An antibody Fv against a type-4 uracil-DNA glycosylase

The starting design is an antibody Fv that sits on a type-4 uracil-DNA glycosylase, a DNA repair enzyme. All structures here are modeled, and every effect on binding is a prediction rather than a measurement.

Target sequence: MPSLLLPGLKECQRCHLYQGATQVVPGDGTVLSSIVFVGEGPGREEDEQGKPFVGRAGQLLNKILADIGVQRQRIYITNTVKCRPPNNRTPFPKELEACSYWLDKELNLIRPKVVVALGSTAFSYFGGRNITRCRGQQIRIKDFILIPTFHPAYLLRNRRSAIYYKVVADILRAFKIIGDVAYDC

Starting design: VH: QVQLQQSGPGLVKPSQTLSLTCGISGDSISSTDVMWNWLRQSPSRGLEWLGRTYYSKTWWNDYAVSMKSRITINPDTSRNQFSLQLNSVTPEDTAVYYCARIVDDYDDDGPIGFDVWGRGTLVTVSS VL: QSVLTQPPSASGTPGQRVTISCSGSSSNIGDHPVNWYQQVPGKPPKLLIYYDDERPSGVSDRFSGSKSGTSASLAISGLQSEDEADYYCEALDNSLGYGVFGGGTKLTVL

Co-folded model of the target and the binder:
């Protein structure tokens, strides 16, 4: 399976974010995945490498996945915006709206059973608010179950082990829903 | 040590343009990972963010929705300063105007708050 | 009429612990970090707390921040006369894409 083929994505100018980005950062992973992870957008490392979740937050996510026995190559991971916002600012509402076109296409093509929303921006794409209250909930959306949790970048700012374990539990719950826990790892 | 020095007239007549300048020492206006802001403070409206200018591969401007039709913020790289122009002022634009910096903290993947402030300029809009 | 609501005033005696509240909504405090600023009369605001509970270098550990749901709180322990100032909260709002401020709380040290 080639990487998810989204015609026009690499040349996207739907908003002005491309003017500050080195390149478009498409979603990465298998299109056959039952679980899609959605973050906010590319940071500096993602922008430079053209891959989502490869900086410090992405490395922490990789550690969490490894700790629960999941190979990152078995999931699909993407962001609400595909171009790095200048100076890592939160995307504006119009930028999110414009780039939602691509996330809509990703979700319609993959048709996951579970989506993990990493952080408040990703959660808001699905109409969610108050990530602190809602994390770990199993929210039934017509075609899939949504599990909001904290963005891994929040764990870098918060050294409390309880928050780390909450995020691990949320992610593990997503895999238990689809029966994709690699217990023999 | 980063410092911000504000200048500009303290009295402006209604319907005219308010113009202020913020000089930067100890940092460059073209520094990546920082944003250069204007805010104001009045008894009736409290603290309000007005807009900003910053460099990331190109120059960017963001403006408050309430100000977008009247405001311009320009960088001046040769003088290491940035300006505020607010057109068509009324007495409700009377306030203390501040310039301020935001720094992007790469370790935490996002901007922190306004960490350096100018001393403020009282601008009175009056006949 | 501020998007974020703070009590207009607070008071305490030296040595006490005082808290200042900041109430918002799910579209700002509920989704985004809260910053706090101290403004001594006649001076510009000074960043006191960022990311809900982080202190910049040079800020006393007597100042602490916390957040629960759509409300944030600034606590000042061991109150000193120098803490007499205005205090503002700030958070990004989803509908605007930039930060909004509370109306401010005037702290009086009795």

Numbering is sequential along each chain. Binder residues are marked HC (heavy chain) or LC (light chain), and all others belong to the target. CDR-H2 lies across two target segments, H16 to A21 and P86 to R89, while CDR-H3 reaches R44, R56 and N88. The light chain meets target T90, S120, N130, I131 and R157. Each round mutates the running best, initially this design, and is compared with it.

Round 1 combines HC V34->L, HC Y54->F and LC D31->R. The valine's backbone hydrogen-bonds to target N87, and the tyrosine rests on P86 and hydrogen-bonds to R89. The aspartate bonds to S120 and the backbone of N130 and I131. Predicted binding under these mutations is severely impaired. The variant has no reliable placement on the target. Losing the hydroxyl or reversing the charge could be responsible, but the effects cannot be separated.

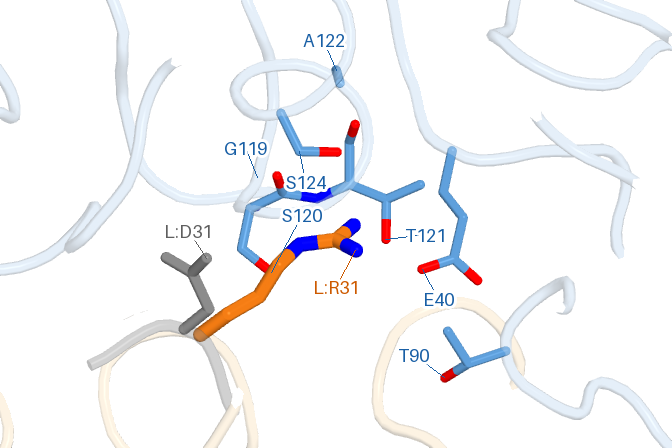
LC D31->R overlaid on the earlier pose near target S120, T121 and S124, with the old side chain gray, the new one orange and target residues blue. Only one of the repeated predictions is pictured each time, with dashes for its possible hydrogen bonds; some don't hold up in repeat predictions, and the text doesn't count them.

Round 2 makes HC Y54->G, at the tyrosine touching target P86 and R89. In a word, the prediction is worse, and by a wide margin. No dependable complex emerges. Glycine offers neither a ring to cover the proline nor a hydroxyl for the arginine, and it may also loosen the loop.

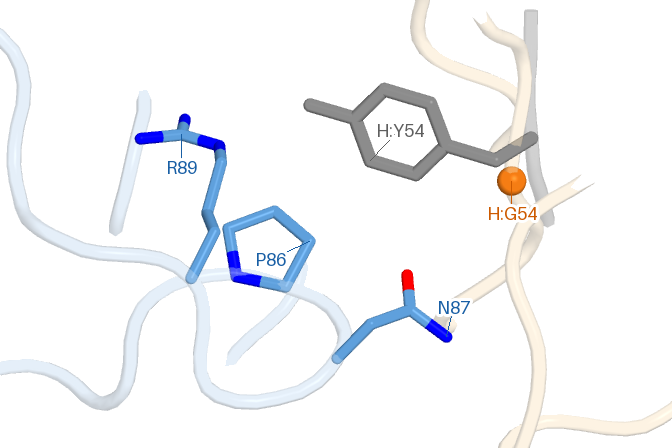
HC Y54->G beside target P86, N87 and R89.

Round 3 tries LC D31->S, at the aspartate linking target S120, N130 and I131. Placed in the running best, it shifts predicted binding unfavorably. Serine hydrogen-bonds to S120 but loses the other two partners, and a new salt bridge from HC D104 to target R84 does not compensate. A carboxylate probably suits this stretch of backbone better than a short hydroxyl does.

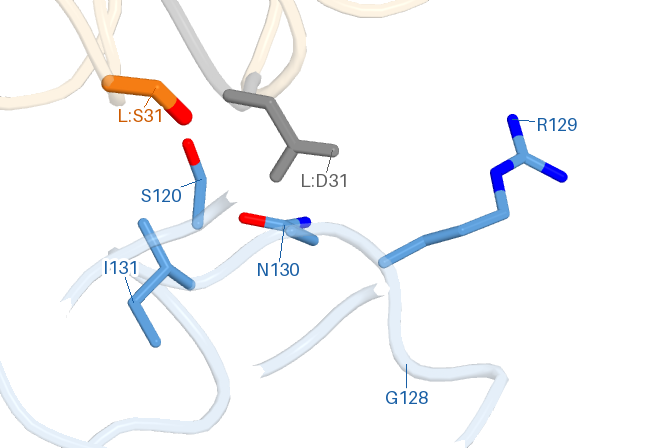
LC D31->S near target S120, N130 and I131.

Round 4 introduces HC K57->L. The lysine lies along target G20 and A21 and hydrogen-bonds to the backbone of A21. The variant is predicted to be much the weaker binder. Its position on the target is uncertain. Leucine keeps a hydrocarbon surface, so the lysine's reach or charged tip seems to matter.

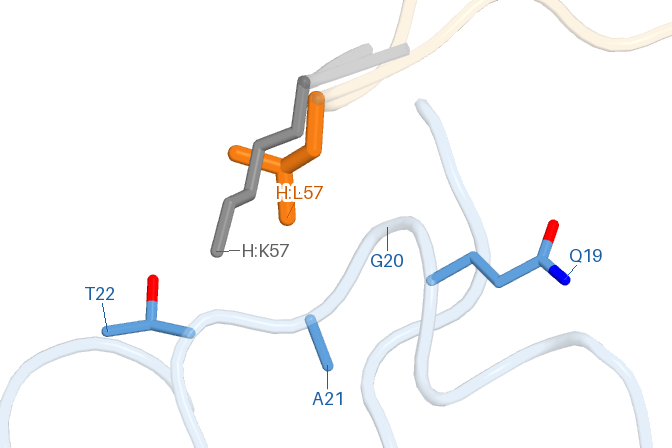
HC K57->L overlaid on the earlier pose beside target Q19 to T22.

Round 5 makes LC N94->I, where the asparagine only grazes target P93 and R129. Modeling suggests that the binder retains about the same affinity. Isoleucine settles against R129, while HC D107 loses its salt bridge to target R56, so gain and loss may cancel. The mutation is not kept.

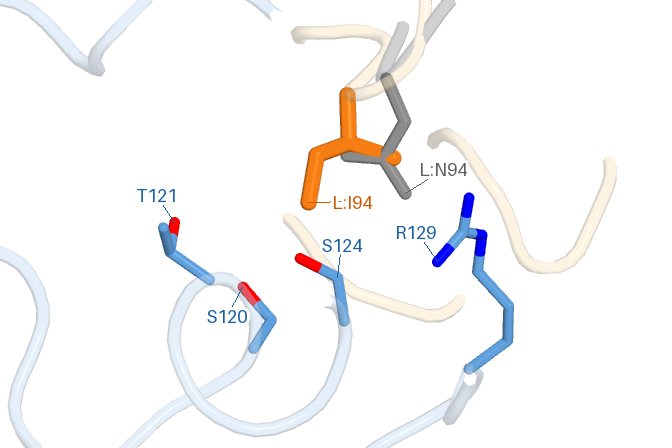
LC N94->I near target S124 and R129.

Round 6 joins HC S56->R, HC K57->D and LC N94->E. The serine touches target P86, the lysine follows G20 and A21, and the asparagine skims P93 and R129. Binding under this set is predicted to be greatly impaired. No trustworthy pose is found. Removing the lysine is a suspect after round 4, though a bulky arginine beside P86 could also contribute.

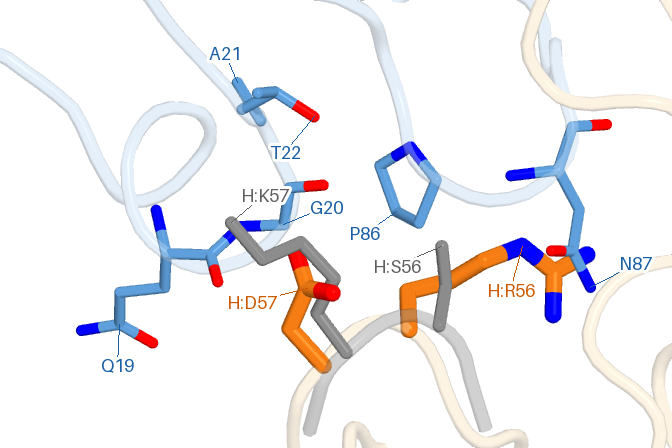
HC K57->D and HC S56->R overlaid on the earlier pose near target G20, A21 and P86.

Round 7 brings LC Y51->D, LC G97->R and LC Y98->T. The first tyrosine leans on target R157, the glycine brushes F92 and P93, and the second tyrosine brushes F92. The computed verdict is far worse. The model cannot seat this variant convincingly. Losing an aromatic face against R157 or crowding the glycine site might explain it, but neither is tested alone.

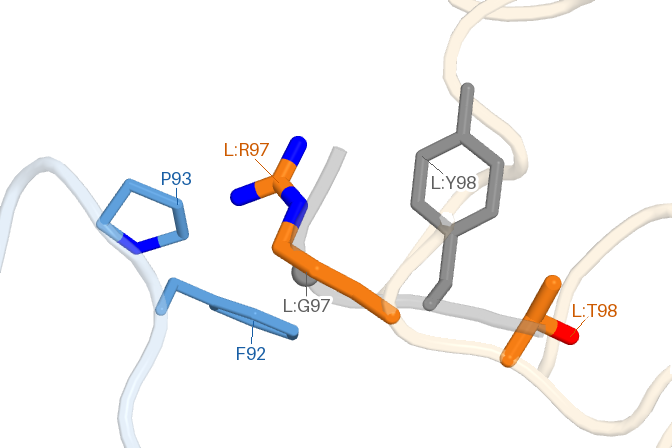
LC G97->R and LC Y98->T beside target F92 and P93.

Round 8 combines HC V34->A, HC D104->Y and LC G30->R. The valine's backbone bonds to target N87, the aspartate touches N88, and the glycine has slight contact with N130 to T132. Together they move predicted binding in the unfavorable direction. Alanine keeps the backbone bond, tyrosine covers N87 and N88, arginine meets R129 and N130, and HC S56 gains a bond to target G20. However, LC D31 loses hydrogen bonds to target S120 and N130, which may outweigh the added contact.

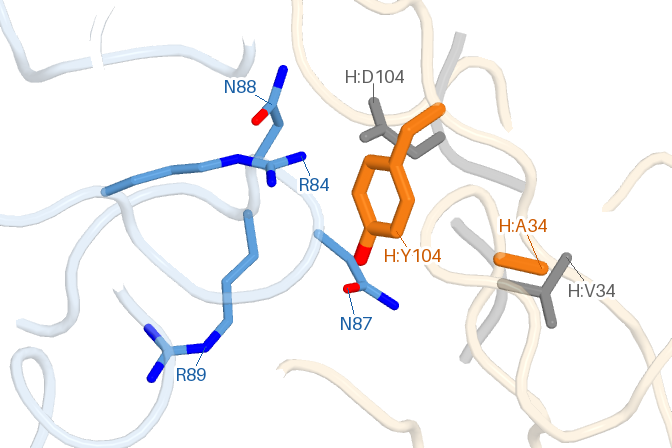
HC D104->Y and HC V34->A near target R84, N87 and N88.

Round 9 tries LC D31->T, again replacing the partner of target S120, N130 and I131. This variant is expected to be a far weaker binder. It finds no settled pose. Like serine, threonine lacks the carboxylate, and its branch near the backbone may be an additional poor fit.

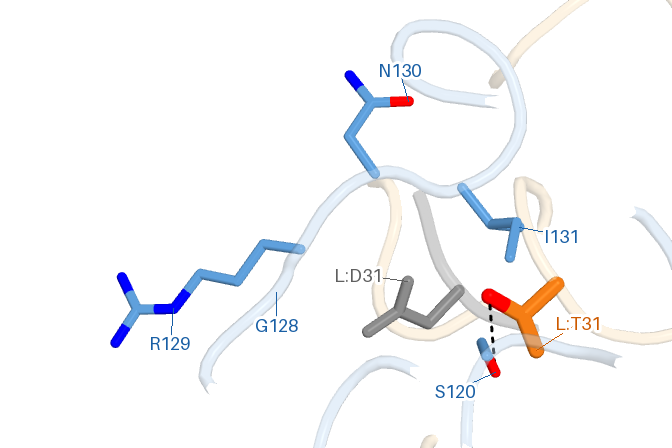
LC D31->T near target S120, N130 and I131.

Round 10 makes HC S56->A, at the serine against target P86. Modeling suggests that the binder gains affinity, and the variant becomes the running best. Alanine keeps the P86 contact, and the LC G30 backbone gains a hydrogen bond to target T132. A methyl group may suit the nonpolar proline ring better than a hydroxyl, though the local contacts do not explain the distant bond.

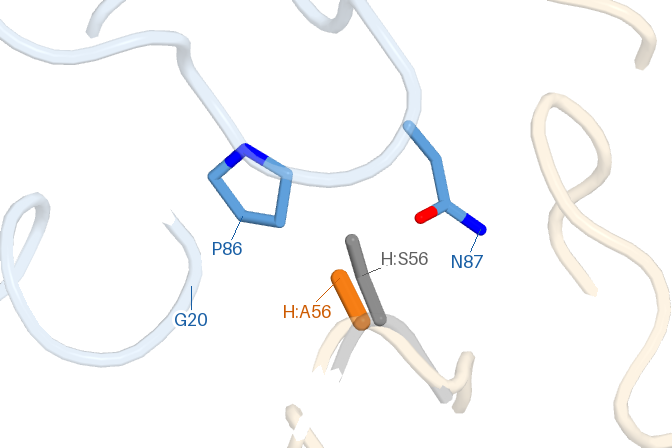
HC S56->A beside target G20, P86 and N87.

Round 11 introduces HC K57->T, with the lysine now running along target G20, A21 and T22. Predicted binding under this mutation is badly impaired. The complex cannot be modeled with confidence. As with leucine and aspartate, the replacement is shorter and lacks positive charge, and either could matter.

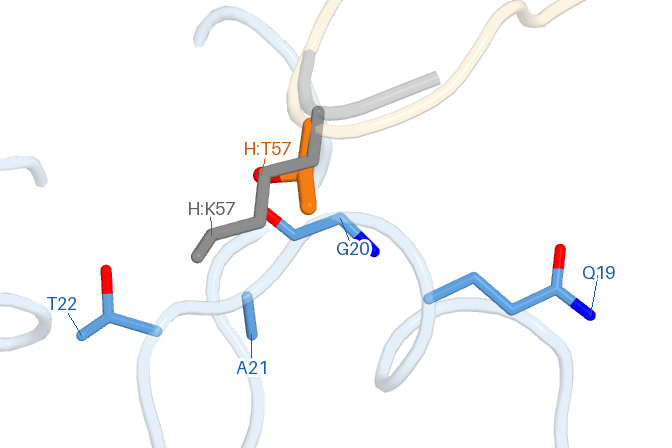
HC K57->T beside target Q19 to T22.

Round 12 makes HC D33->Y, at an aspartate that forms a salt bridge with target R44 in the running best. Summed up briefly, the prediction is much worse. No credible arrangement results. Tyrosine probably gives up the charge pairing while adding awkward bulk.

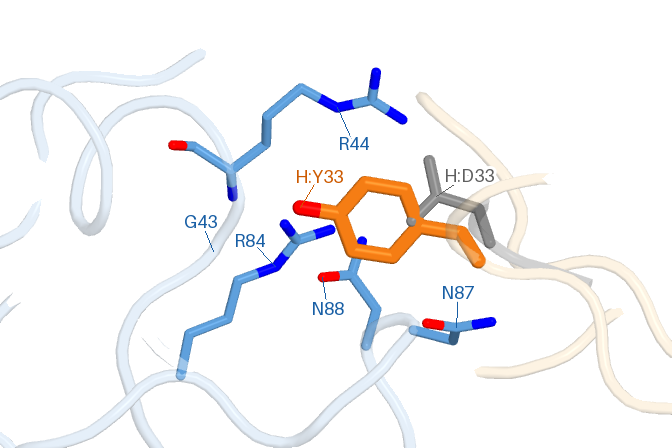
HC D33->Y overlaid on the earlier pose near target R44, R84 and N87.

Round 13 tries HC R52->P, where the arginine lies close to the like charge of target R89. In the running best, it shifts predicted binding sharply for the worse. The pose becomes unreliable. Any relief of repulsion is probably outweighed by proline distorting the backbone that supports CDR-H2.

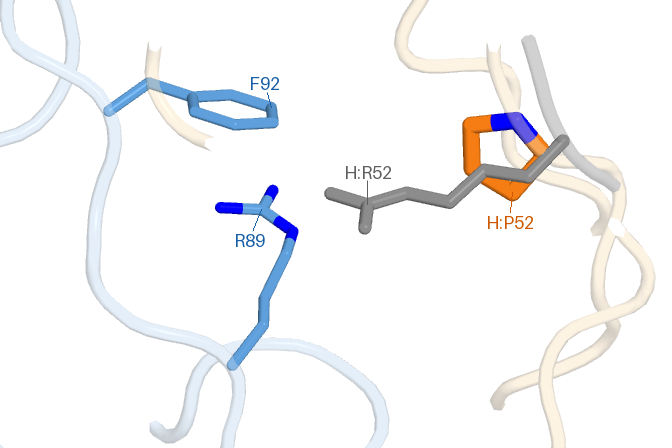
HC R52->P near target R89 and F92.

Round 14 introduces HC D108->P, at a CDR-H3 aspartate with no consistent target contact. The variant is predicted to be the stronger binder and becomes the running best. Proline nestles against target R56 and L156, and HC I112 now contacts target R157. The ring likely adds nonpolar contact and steadies the loop in a useful shape.

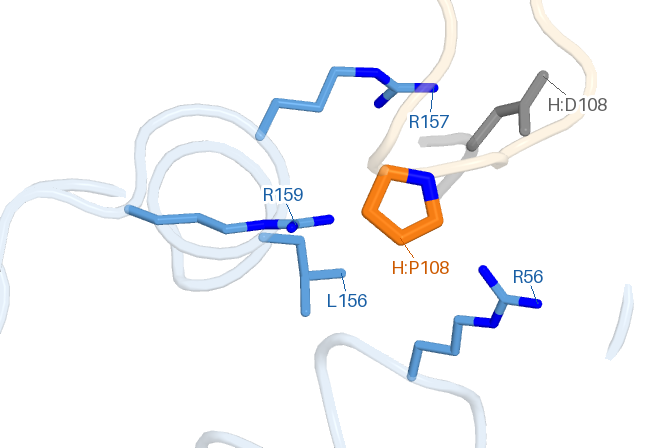
HC D108->P near target R56, L156 and R157, with the old binder overlaid on the new pose.

Round 15 combines HC I102->L, LC S26->G and LC E54->Q. The isoleucine has no lasting target contact, the serine touches target N130 and bonds to it backbone to backbone, and the glutamate lies against R157. Modeling suggests a gain in affinity, and all three are carried forward. Leucine still makes no steady contact, glycine keeps the backbone bond, and glutamine only skims R157 and N158. The HC P108 backbone gains a hydrogen bond to target R157, while LC P33 loses contact with target Y154 and LC D53 its bond to N158. R157 may be settling toward CDR-H3, but no single mutation can be credited.

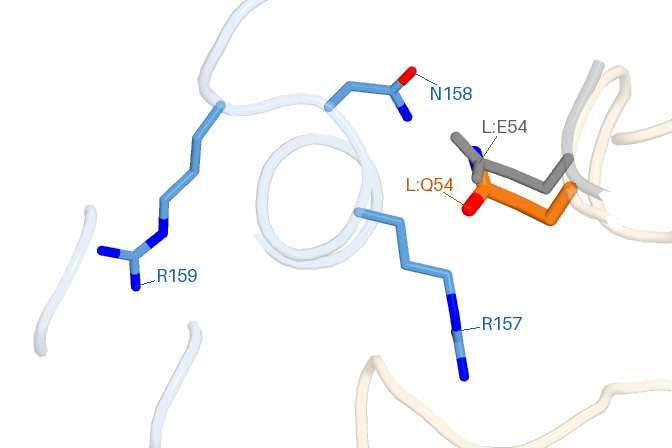
LC E54->Q beside target R157, N158 and R159.

The resulting design is the best overall, with a confidently modeled interface and far better predicted binding than the start. It carries HC S56->A, HC I102->L, HC D108->P, LC S26->G and LC E54->Q.

Final design: VH: QVQLQQSGPGLVKPSQTLSLTCGISGDSISSTDVMWNWLRQSPSRGLEWLGRTYYAKTWWNDYAVSMKSRITINPDTSRNQFSLQLNSVTPEDTAVYYCARLVDDYDPDGPIGFDVWGRGTLVTVSS VL: QSVLTQPPSASGTPGQRVTISCSGSGSNIGDHPVNWYQQVPGKPPKLLIYYDDQRPSGVSDRFSGSKSGTSASLAISGLQSEDEADYYCEALDNSLGYGVFGGGTKLTVL

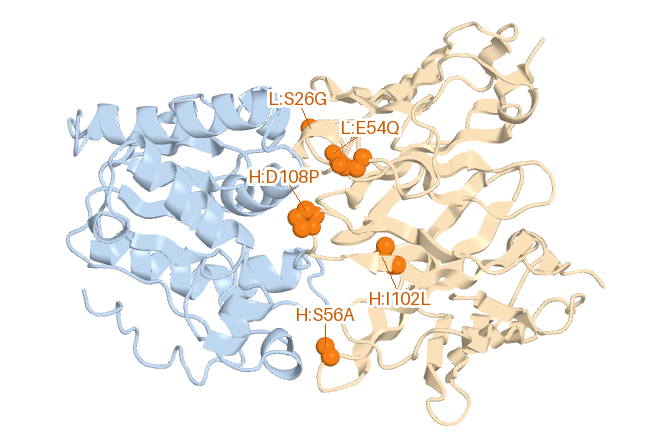
The final complex, with the target pale blue, the binder pale orange and side chains that differ from the start as orange spheres.

Against this target, the predictions favor a tyrosine at HC 54 for target P86 and R89, a small nonpolar residue at HC 56, and a long lysine at HC 57 along target G20 to T22. They favor aspartate at LC 31, for target S120 and the N130 and I131 backbone, and at HC 33, near target R44. Proline at HC 108 suits target R56 and L156, in a loop whose backbone hydrogen-bonds to target R157 while HC I112 and LC Y51 rest against that arginine. They disfavor shortening the tyrosine or lysine, replacing either aspartate, putting proline at HC 52, and adding contacts at the expense of the hydrogen bonds around LC D31.